Interviewer: What surface of the target does the binder cover?

Designer: A largely hydrophobic face of helices and strands on a pyrroline-5-carboxylate reductase family protein from Mycobacteriales, possibly one domain of it. All structures and binding effects here are computed from modelled interfaces, not measured.

Interviewer: The target sequence is MTRIAIIGGGKIGEALISGLLQAGHAIRDLVVAEQYQPRAEELIAEYSIRVSTIADAAEGADVIVVAVKPNDVESALTELAKVDLDGDLEQLIVS

The starting antibody Fv is VH: EVQLVESGGGLVQPGGSLKLSCAASGFSLRLFYVHWVRQASGKGLEWVGRIKNKAKNYATAYAASMRGRLTISRDDSKNTAFLQMNSLKSDDTAMYYCVISDNFIGFQWGQGTLVTVSS VL: DIVMTQSPLSLSVTPGEPASISCRSSQSVSEFLGLPLLEWYLQKPGQSPQPLIYLASIRASGVPDRFSGSGSGTDFTLKIIRVEAEDAGTYYCMQSNERSVTFGQGTRLEIK

Co-folded model of the target and the binder:
């Protein structure tokens, strides 16, 4: 039972959510960090996924996937550095 | 905008050496793996090697066909990666692409730099 | 090293009709979180390759919905539901693991 935090709810983050569900991961084990509220609401409506801040999504995650544009990676990592991380940090950087 | 620009290509004689550069702009290279991929005219894509990031101790890997003649390096403070090629042969003539990835996905490609090995 | 074999090597398709390209690996492709480390690229004439699909099934940014990828283990497929003129070019599959990255031979797609 692997808890996965997905940092970034854009098109690539959503595709990763869908792909992980198809691979057999349970929706309750996924959380996405998305700052833009209208986008967060779309993801909740489509998937019933938990949406949170970067810090809250990362807290207690076993795996953290950074699914933001390359120019946003430093900002995302700055927010992640504020958290005592239990999980392995993985990077999925897409444009 | 995110860009990768290769440079250092050109004409070189057999047995010569050449150092290619890959400069990143619009993002920090330091978190990415850097690959080199080549393509001879009219041929398919051939991976040459890669260098990982600092978190993975800059670990390198090379295609078996190129082992011993290549060194991939990077200078994250200059946002640049390099491919040093030695003992060049005519069949090394190709377009050389710089490609970035993270641990498992997401190749973004440069526009390439042409290396011609000929007398 | 893992050998990636594409089929067919050349394909000519009428606009609006489907296309399907197969990629087979000599060994099971490595996985991340149960997703295959298998990618698809399109190289249009005179251009560098551009990403289409990663993790076997996830469309890259800007790739239209008519493209889809599937497969696991050793057998992978790229499908185009309705081919358009802009889809012409050479398609490559690619696997990566800790030792190396290997490409298929390429599949040239021509539009009639």
């Amino acid at each position: 039972m692997t808890r996965i935090a997905i940092i970034g709810g854009g098109k690539i983050g959503e595709a990763l959510i869908s792909g992980l569900l198809q691979a057999g991961h349970a929706i309750r084990d996924l959380v996405v960090a998305e700052q833009y509220q209208p986008r967060a609401e779309e993801l909740i409506a489509e998937y019933s996924i938990r949406v949170s801040t970067i810090a809250d999504a990362a807290e207690g995650a076993d795996v953290i996937v950074v699914a933001v544009k390359p120019n946003d990676v430093e900002s995302a990592l700055t927010e992640l550095a504020k958290v005592d991380l239990d999980g392995d940090l993985e990077q999925l950087i897409v444009s | 905008e995110v860009q990768l620009v290769e440079s250092g290509g050109g004409l070189v004689q057999p047995g010569g050496s050449l150092k290619l550069s890959c400069a990143a702009s619009g993002f920090s290279l330091r978190l990415f793996y850097v690959h080199w991929v080549r393509q001879a005219s009219g041929k398919g894509l051939e991976w040459v090697g890669r260098i990982k990031n600092k978190a993975k101790n800059y670990a390198t890997a090379y295609a078996a066909s190129m082992r011993g003649r290549l060194t991939i390096s990077r200078d994250d403070s200059k946002n640049t990666a390099f491919l040093q090629m030695n003992s060049l042969k005519s069949d090394d003539t190709a377009m050389y692409y710089c490609v970035i990835s993270d641990n498992f996905i997401g190749f973004q490609w440069g526009q390439g730099t042409l290396v011609t090995v000929s007398s | 090293d893992i050998v990636m074999t594409q089929s067919p090597l050349s394909l000519s398709v009428t606009p609006g009709e489907p296309a399907s390209i197969s990629c087979r690996s000599s060994q099971s492709v490595s996985e991340f979180l149960g997703l295959p480390l298998l990618e698809w690229y399109l190289q249009k004439p005179g251009q560098s390759p551009q990403p289409l699909i990663y993790l076997a099934s996830i469309r890259a940014s800007g790739v239209p919905d008519r493209f889809s990828g599937s497969g696991s283990g050793t057998d992978f497929t790229l499908k185009i539901i309705r081919v358009e003129a802009e889809d012409a070019g050479t398609y490559y599959c690619m696997q990566s693991n800790e030792r190396s990255v290997t490409f298929g031979q390429g599949t040239r797609l021509e539009i009639k």

How do we refer to residues?

Designer: Numbering is sequential along each chain. Antibody residues carry VH or VL, and unlabelled ones are the target's. Each variant is compared with the parent, the best design so far.

Interviewer: What happens with VH D102E and VL S61L?

Designer: VH Asp102, in CDR-H3, contacts Gln91 and Ile93 and hydrogen-bonds to the backbone of Leu92 and Ile93. VL Ser61, in CDR-L2, grazes Ile12 and Ser95. Predicted affinity is about unchanged, so the parent stays. The glutamate keeps the packing without the hydrogen bonds, while the leucine meets Ser95, perhaps compensating.

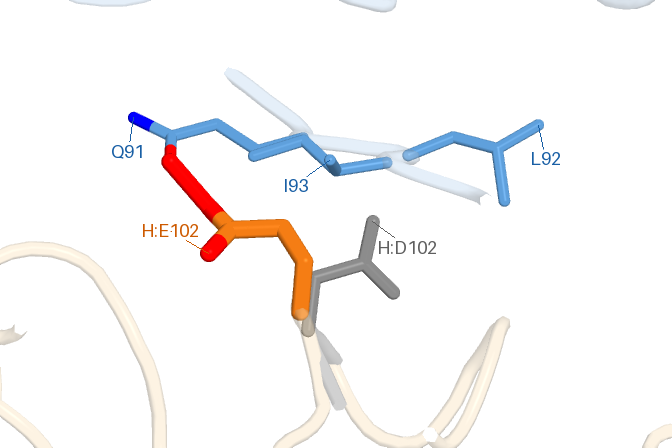
VH D102E beside Gln91, Leu92 and Ile93, with the old side chain gray, the new one orange and target residues blue, as in all close-ups. The close-ups each come from a single predicted structure, whose polar contacts are dashed; some don't hold up in repeat predictions, and the text doesn't count them.

Interviewer: And VH N103I with VL F32I?

Designer: VH Asn103 brushes Glu90 and Gln91, while VL Phe32, in CDR-L1, rests against Val65 and Glu90. The prediction is roughly level, and neither mutation is kept. In a shifted pose, VL Ile32 has no steady contact, but VH Ile103 reaches Val94 and VH Phe104 meets Leu16 and Val65. The new hydrophobic contacts may offset the loss.

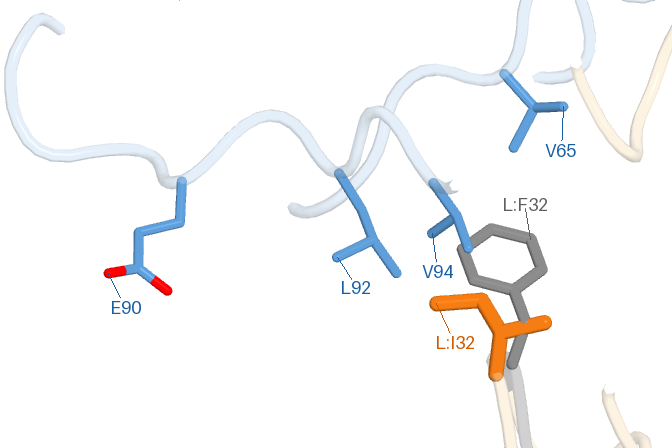
VL F32I with Val65, Glu90, Leu92 and Val94.

Interviewer: What about VL F32D alone?

Designer: It replaces the ring against Val65 and Glu90 with a carboxylate. Predicted affinity decreases, and no reliable pose emerges. An acid probably suits neither the nonpolar valine nor the negative glutamate.

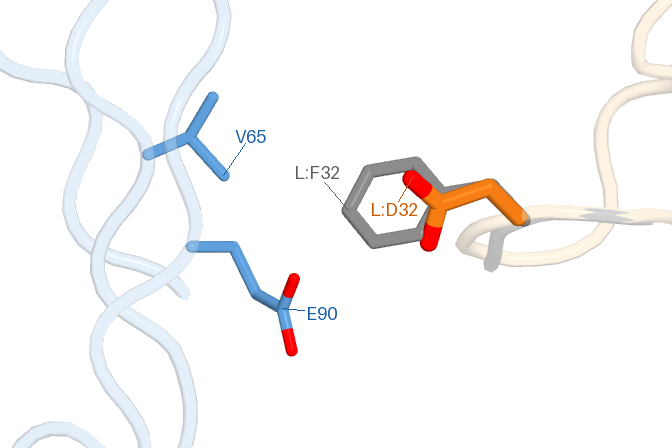
VL F32D laid onto the parent's pose, near Val65 and Glu90.

Interviewer: Suppose we combine VH D102N and VL L35N.

Designer: VH Asp102 bonds to the strand backbone, and VL Leu35 lies against Gly19, Leu20 and Ala23 on a helix. The pair is predicted to impair binding, with the placement uncertain. An amide may suit that nonpolar helix poorly, though either mutation could be responsible.

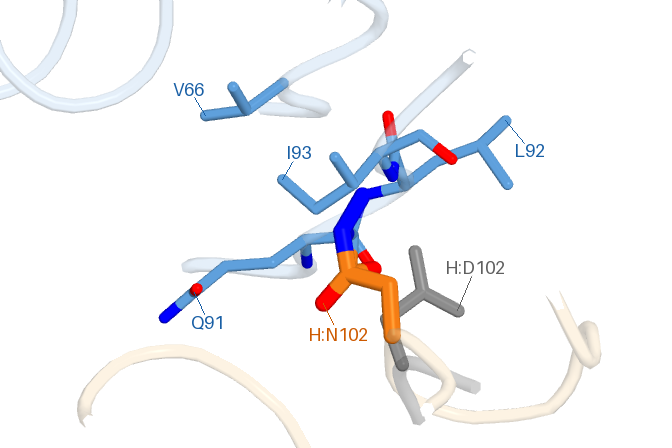
VH D102N with Val66, Gln91, Leu92 and Ile93.

Interviewer: How about VH L31F and N103G?

Designer: VH Leu31, in CDR-H1, touches Val73 and Leu77 on another helix, and VH Asn103 is marginal. The modelled interface improves, making this the parent. VH Phe31 covers Val73, Glu74 and Leu77, and its backbone hydrogen-bonds to Gln91. VH Phe32 gains Val73, while VH Gly103 has no steady partner. The larger ring plausibly covers the helix better, but the glycine may contribute too.

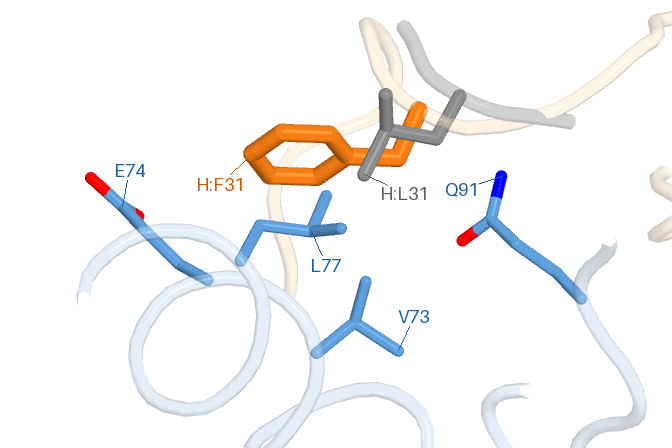
VH L31F with Val73, Glu74, Leu77 and Gln91.

Interviewer: What of VH D102T with VL F32M, L35Y and R59K?

Designer: VH Asp102 engages Gln91 through Ile93. VL Phe32 meets Val65 and Glu90, VL Leu35 meets Gly19 and Leu20, and VL Arg59 skims Ile12. This variant comes out far behind in the prediction, without a dependable pose. Altering several contact sites together may be too disruptive.

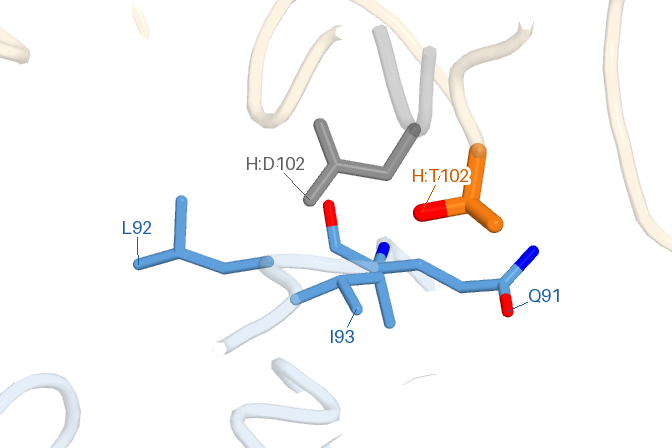
VH D102T laid onto the parent's pose, beside Gln91, Leu92 and Ile93.

Interviewer: And VH S28R, F31V and I105T with VL F32I?

Designer: VH Ser28 hydrogen-bonds to Glu74, VH Phe31 covers that helix, VH Ile105 grazes Ile93, and VL Phe32 sits against Val65 and Glu90. Predicted affinity decreases sharply, and the pose is unresolved. Shrinking both rings may sacrifice too much packing, although no mutation is isolated.

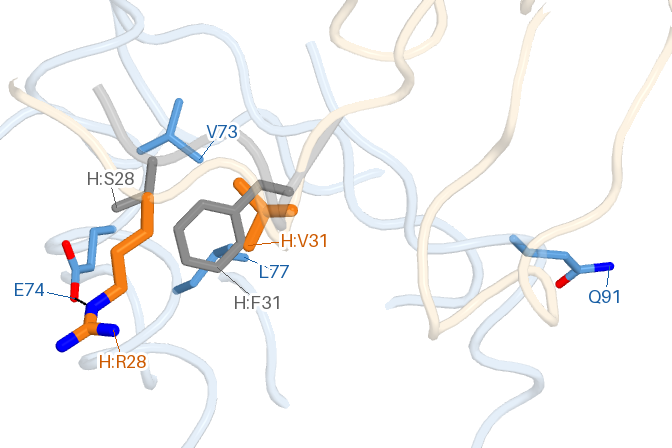
VH F31V and S28R with Val73, Glu74, Leu77 and Gln91.

Interviewer: What does VH I105D do by itself?

Designer: VH Ile105 has only that light touch on Ile93. The mutation is predicted to destabilize the complex. The pose shifts, leaving the aspartate against Ile12. Charge seems unwelcome among these nonpolar residues, even at a position with little direct contact.

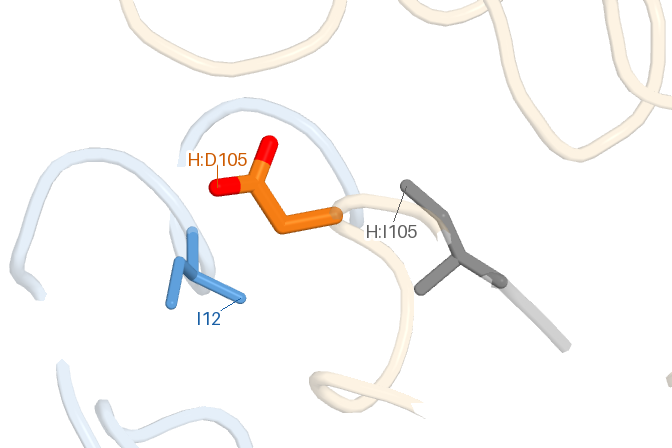
VH I105D near Ile12, with the old binder laid onto the new pose.

Interviewer: Take VH S28K and D102N with VL F32H and L33P.

Designer: VH Ser28 bonds to Glu74, VH Asp102 bonds to the strand, and VL Phe32 contacts Val65 and Glu90. VL Leu33 nestles among Ile4, Leu20 and Val63, its backbone hydrogen-bonded to His25. The modelled interface deteriorates severely, with no trustworthy pose. Proline lacks a backbone NH and leucine's reach, which could explain part of it.

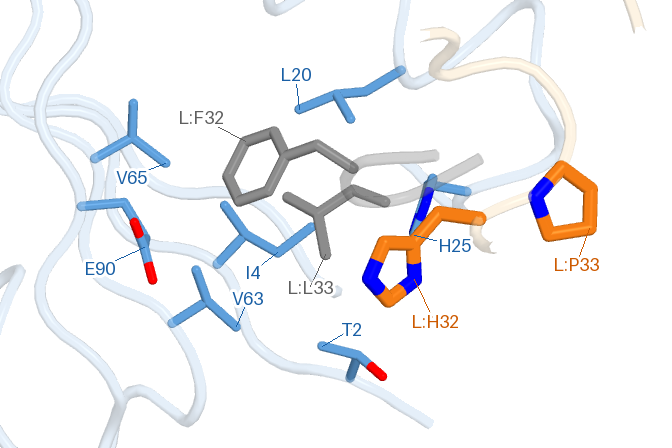
VL L33P and F32H laid onto the parent's pose, with Thr2, Ile4, Leu20, His25, Val63, Val65 and Glu90.

Interviewer: And VH F31E and F104V with VL L33P and L55S?

Designer: VH Phe31 covers Val73, Glu74 and Leu77, and VH Phe104 lies along Glu90 through Leu92. VL Leu33 fills its hydrophobic niche, while VL Leu55 brushes Leu16. These mutations are predicted to impair binding greatly, and the placement is unclear. Lost hydrophobic bulk and an acid near Glu74 are both plausible causes.

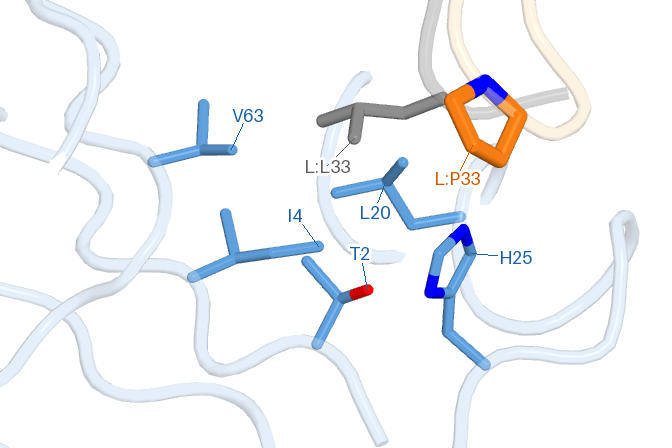
VL L33P laid onto the parent's pose, with Thr2, Ile4, Leu20, His25 and Val63.

Interviewer: What about just VH F32P?

Designer: VH Phe32 touches Pro70, Val73 and Ile93. Predicted affinity decreases steeply, and no convincing pose remains. The mutation both removes a ring and constrains the backbone, so it may distort CDR-H1.

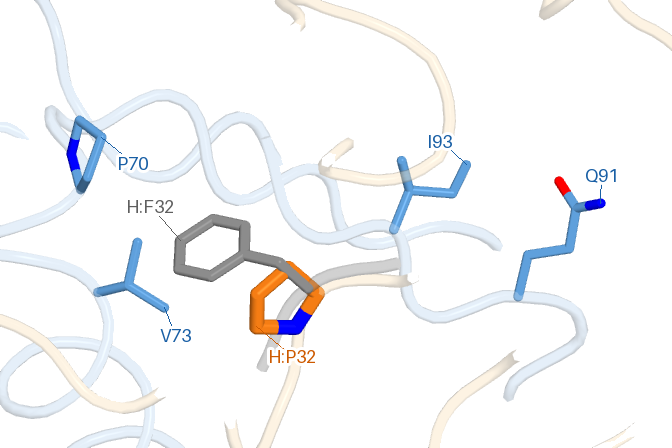
VH F32P with Pro70, Val73, Gln91 and Ile93.

Interviewer: And just VL F32H?

Designer: The ring against Val65 and Glu90 becomes more polar. In the prediction the variant falls far behind, with its pose in doubt. Aspartate also lost here, while isoleucine was tolerated alongside VH N103I, so hydrophobicity seems to matter more than aromaticity.

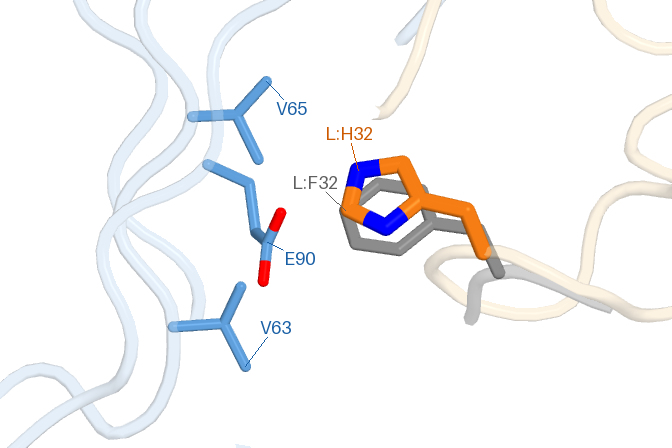
VL F32H laid onto the parent's pose, near Val63, Val65 and Glu90.

Interviewer: How do VH S28T, Y33F and D102F fare with VL I58L?

Designer: VH Ser28 bonds to Glu74, VH Tyr33 has no steady contact, VH Asp102 bonds to the strand, and VL Ile58 touches Ala15 and Leu16. Predicted affinity increases, and all four carry forward. The pose shifts, with VH Phe102 meeting Val66, Val73 and Ile93, and VH Phe27 gaining Asn71. VH Thr28 keeps the hydrogen bond and adds packing, VL Leu58 keeps the same partners, and VH Phe33 stays unengaged. Hydrophobic burial may outweigh the lost backbone bonds.

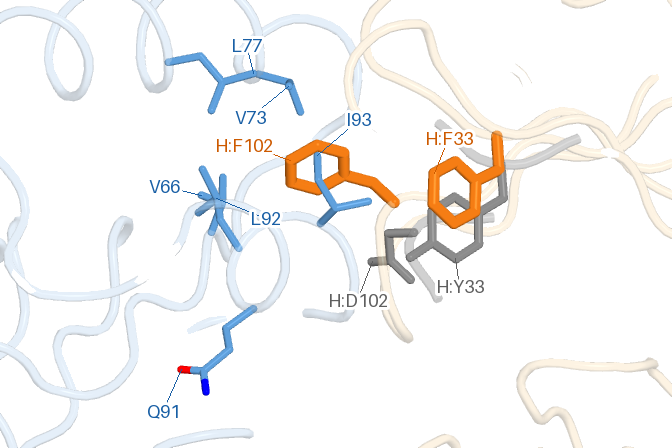
VH D102F and Y33F with Val66, Val73, Leu77, Gln91, Leu92 and Ile93.

Interviewer: What if CDR-H3 takes VH F102S, G103D and F104L?

Designer: VH Phe102 has those nonpolar partners, VH Gly103 skims Val94 and Ser95, and VH Phe104 contacts Ser95. The set is predicted to stabilize the complex and becomes the parent. After another shift, VH Ser102 and Asp103 hydrogen-bond to the Gln91 backbone, VH Leu104 meets Gln91 and Leu92, and VH Ile105 reaches Leu92. VH Phe31 regains its Gln91 bond. This closer fit to the strand apparently outweighs placing an acid near Glu90 and losing the Asn71 contacts and VH Thr28's bond.

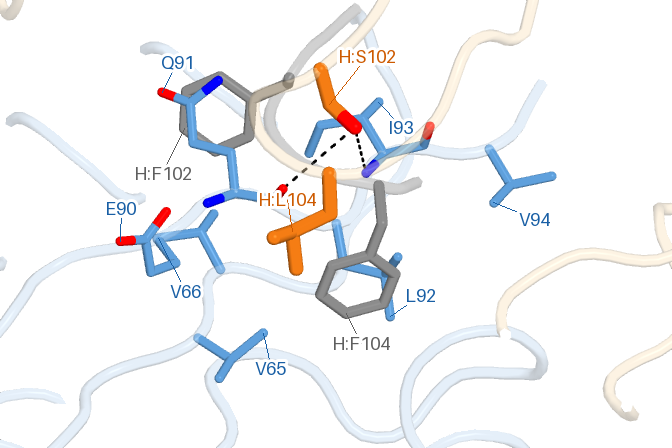
VH F102S and F104L with Val65, Val66 and Glu90 through Val94.

Interviewer: And VH G26A and F31M with VL L35F and Y54R?

Designer: VH Gly26 grazes Asn71, VH Phe31 covers its helix, and VL Leu35 contacts Gly19 and Leu20. VL Tyr54, in the framework, rests on Leu92 and Val94. The modelled interface deteriorates greatly. VH Ala26 still grazes Asn71 and VL Phe35 adds Leu16, but VH Met31 retains only Leu77, VL Arg54 makes only glancing contacts, and VL Leu33 loses its His25 bond. Removing the rings at VH 31 and VL 54 is a likely cost.

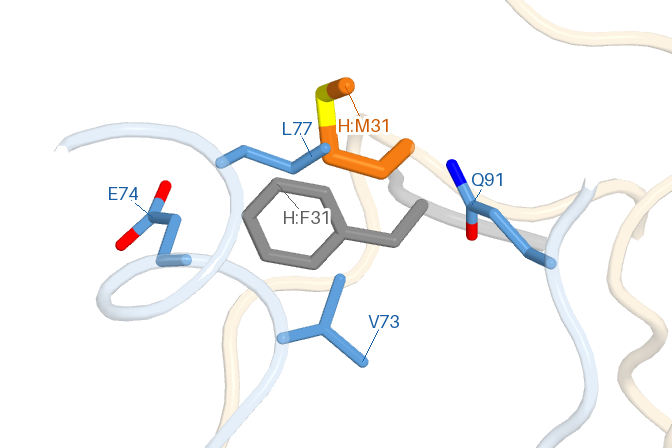
VH F31M with Val73, Glu74, Leu77 and Gln91.

Interviewer: What about VH F32G alone?

Designer: It removes the side chain touching Pro70, Val73 and Ile93. This variant comes out ahead in the prediction and is kept. The glycine has no steady contact, but VH Phe27 gains Ile93, VH Leu104 forms a backbone-to-backbone hydrogen bond with Gln91, and VH Gln108 bonds to Ser95. Extra room or flexibility may let the loops settle. That suggests proline's problem, in an earlier parent, was its rigidity.

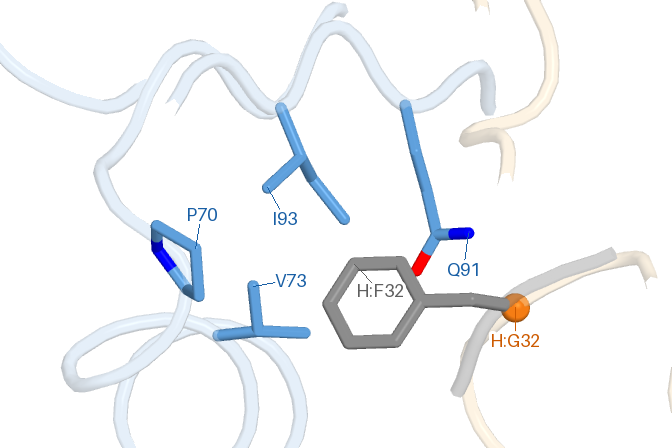
VH F32G with Pro70, Val73, Gln91 and Ile93.

Interviewer: Consider VH G26E, F31P and D103S with VL S61H.

Designer: VH Gly26 has no steady partner, and VH Phe31 holds the helix and Gln91. VH Asp103 hydrogen-bonds to Gln91's backbone and side chain, and VL Ser61 to Ser95's backbone. A large decrease in affinity is predicted. The antibody sits differently, with VH Pro31 at Gln22 and Tyr47, VH Ser103 brushing Ala26 and Ile27, and VL His61 at Met1, Arg28 and Asp29. VH Glu26 remains unengaged. Changing several anchors together probably undoes the original fit.

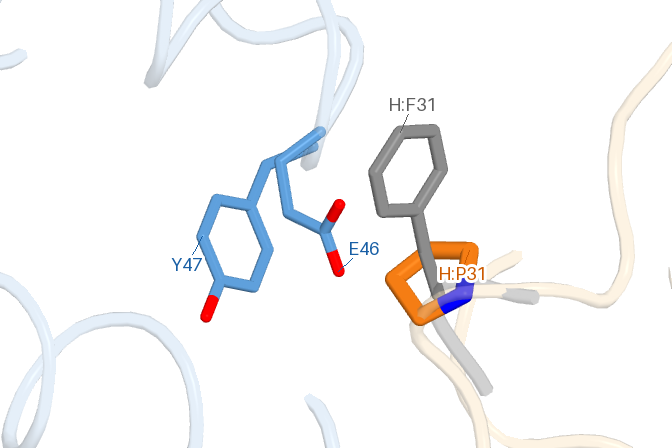
VH F31P near Glu46 and Tyr47, with the old binder laid onto the new pose.

Interviewer: And VH F27L and N53G with VL L33I and A60S?

Designer: VH Phe27 contacts Pro70 and Ile93, and VL Leu33 contacts Ile4, Leu20, His25 and Val63. VH Asn53 and VL Ala60 just brush Gln91 and Val94, respectively. The combination is predicted to destabilize the complex severely, leaving no credible pose. Side-chain shape may matter at VH 27 or VL 33, but the cause is unresolved.

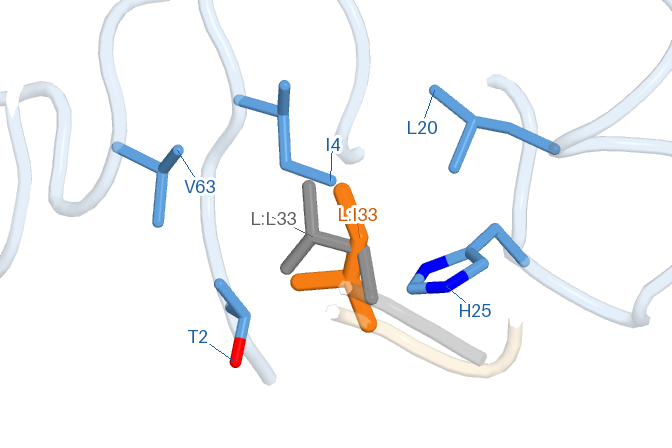
VL L33I with Thr2, Ile4, Leu20, His25 and Val63.

Interviewer: Which design is best overall?

Designer: The VH F32G variant, with a confidently modelled interface and predicted binding far better than the start. It carries VH S28T, L31F, F32G, Y33F, D102S, N103D and F104L, plus VL I58L.

Its sequence is VH: EVQLVESGGGLVQPGGSLKLSCAASGFTLRFGFVHWVRQASGKGLEWVGRIKNKAKNYATAYAASMRGRLTISRDDSKNTAFLQMNSLKSDDTAMYYCVISSDLIGFQWGQGTLVTVSS VL: DIVMTQSPLSLSVTPGEPASISCRSSQSVSEFLGLPLLEWYLQKPGQSPQPLIYLASLRASGVPDRFSGSGSGTDFTLKIIRVEAEDAGTYYCMQSNERSVTFGQGTRLEIK

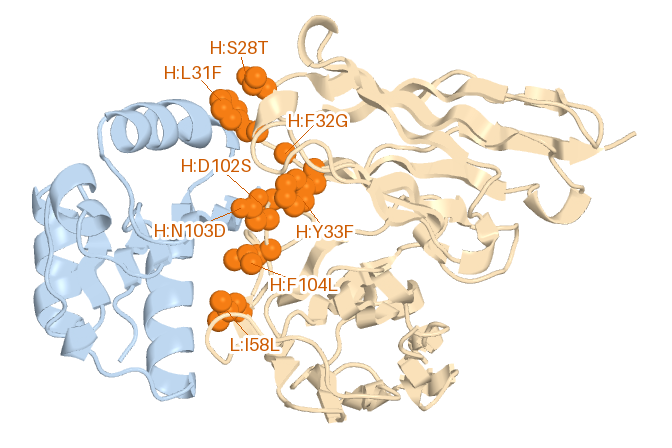
The whole final complex, with the target pale blue, the binder pale orange and side chains that differ from the start as orange spheres.

Interviewer: So what does this target want?

Designer: The predictions favor hydrophobic coverage around a hydrogen-bonded strand. In CDR-H3, small polar VH Ser102 and Asp103 and the backbone of VH Leu104 engage Gln91, while VH Leu104 and Ile105 cover Leu92. Aromatic VH Phe31 covers Val73 through Leu77, VH Arg30 forms a salt bridge with Glu74, and VH Phe27 and Phe107 meet Pro70 and Ile93. With this CDR-H3, glycine is preferred to phenylalanine at VH 32. Nonpolar VL Phe32, Leu33 and Leu35 cover the patch around Leu20, Val63 and Val65, and VL Tyr54 covers Leu92 and Val94.

The clearest things to avoid are aspartate or histidine at VL 32, aspartate at VH 105 and proline at VH 32. Replacing VH Phe31 or VL Leu33 or Leu35 also looks risky, though that evidence comes only from combined mutations.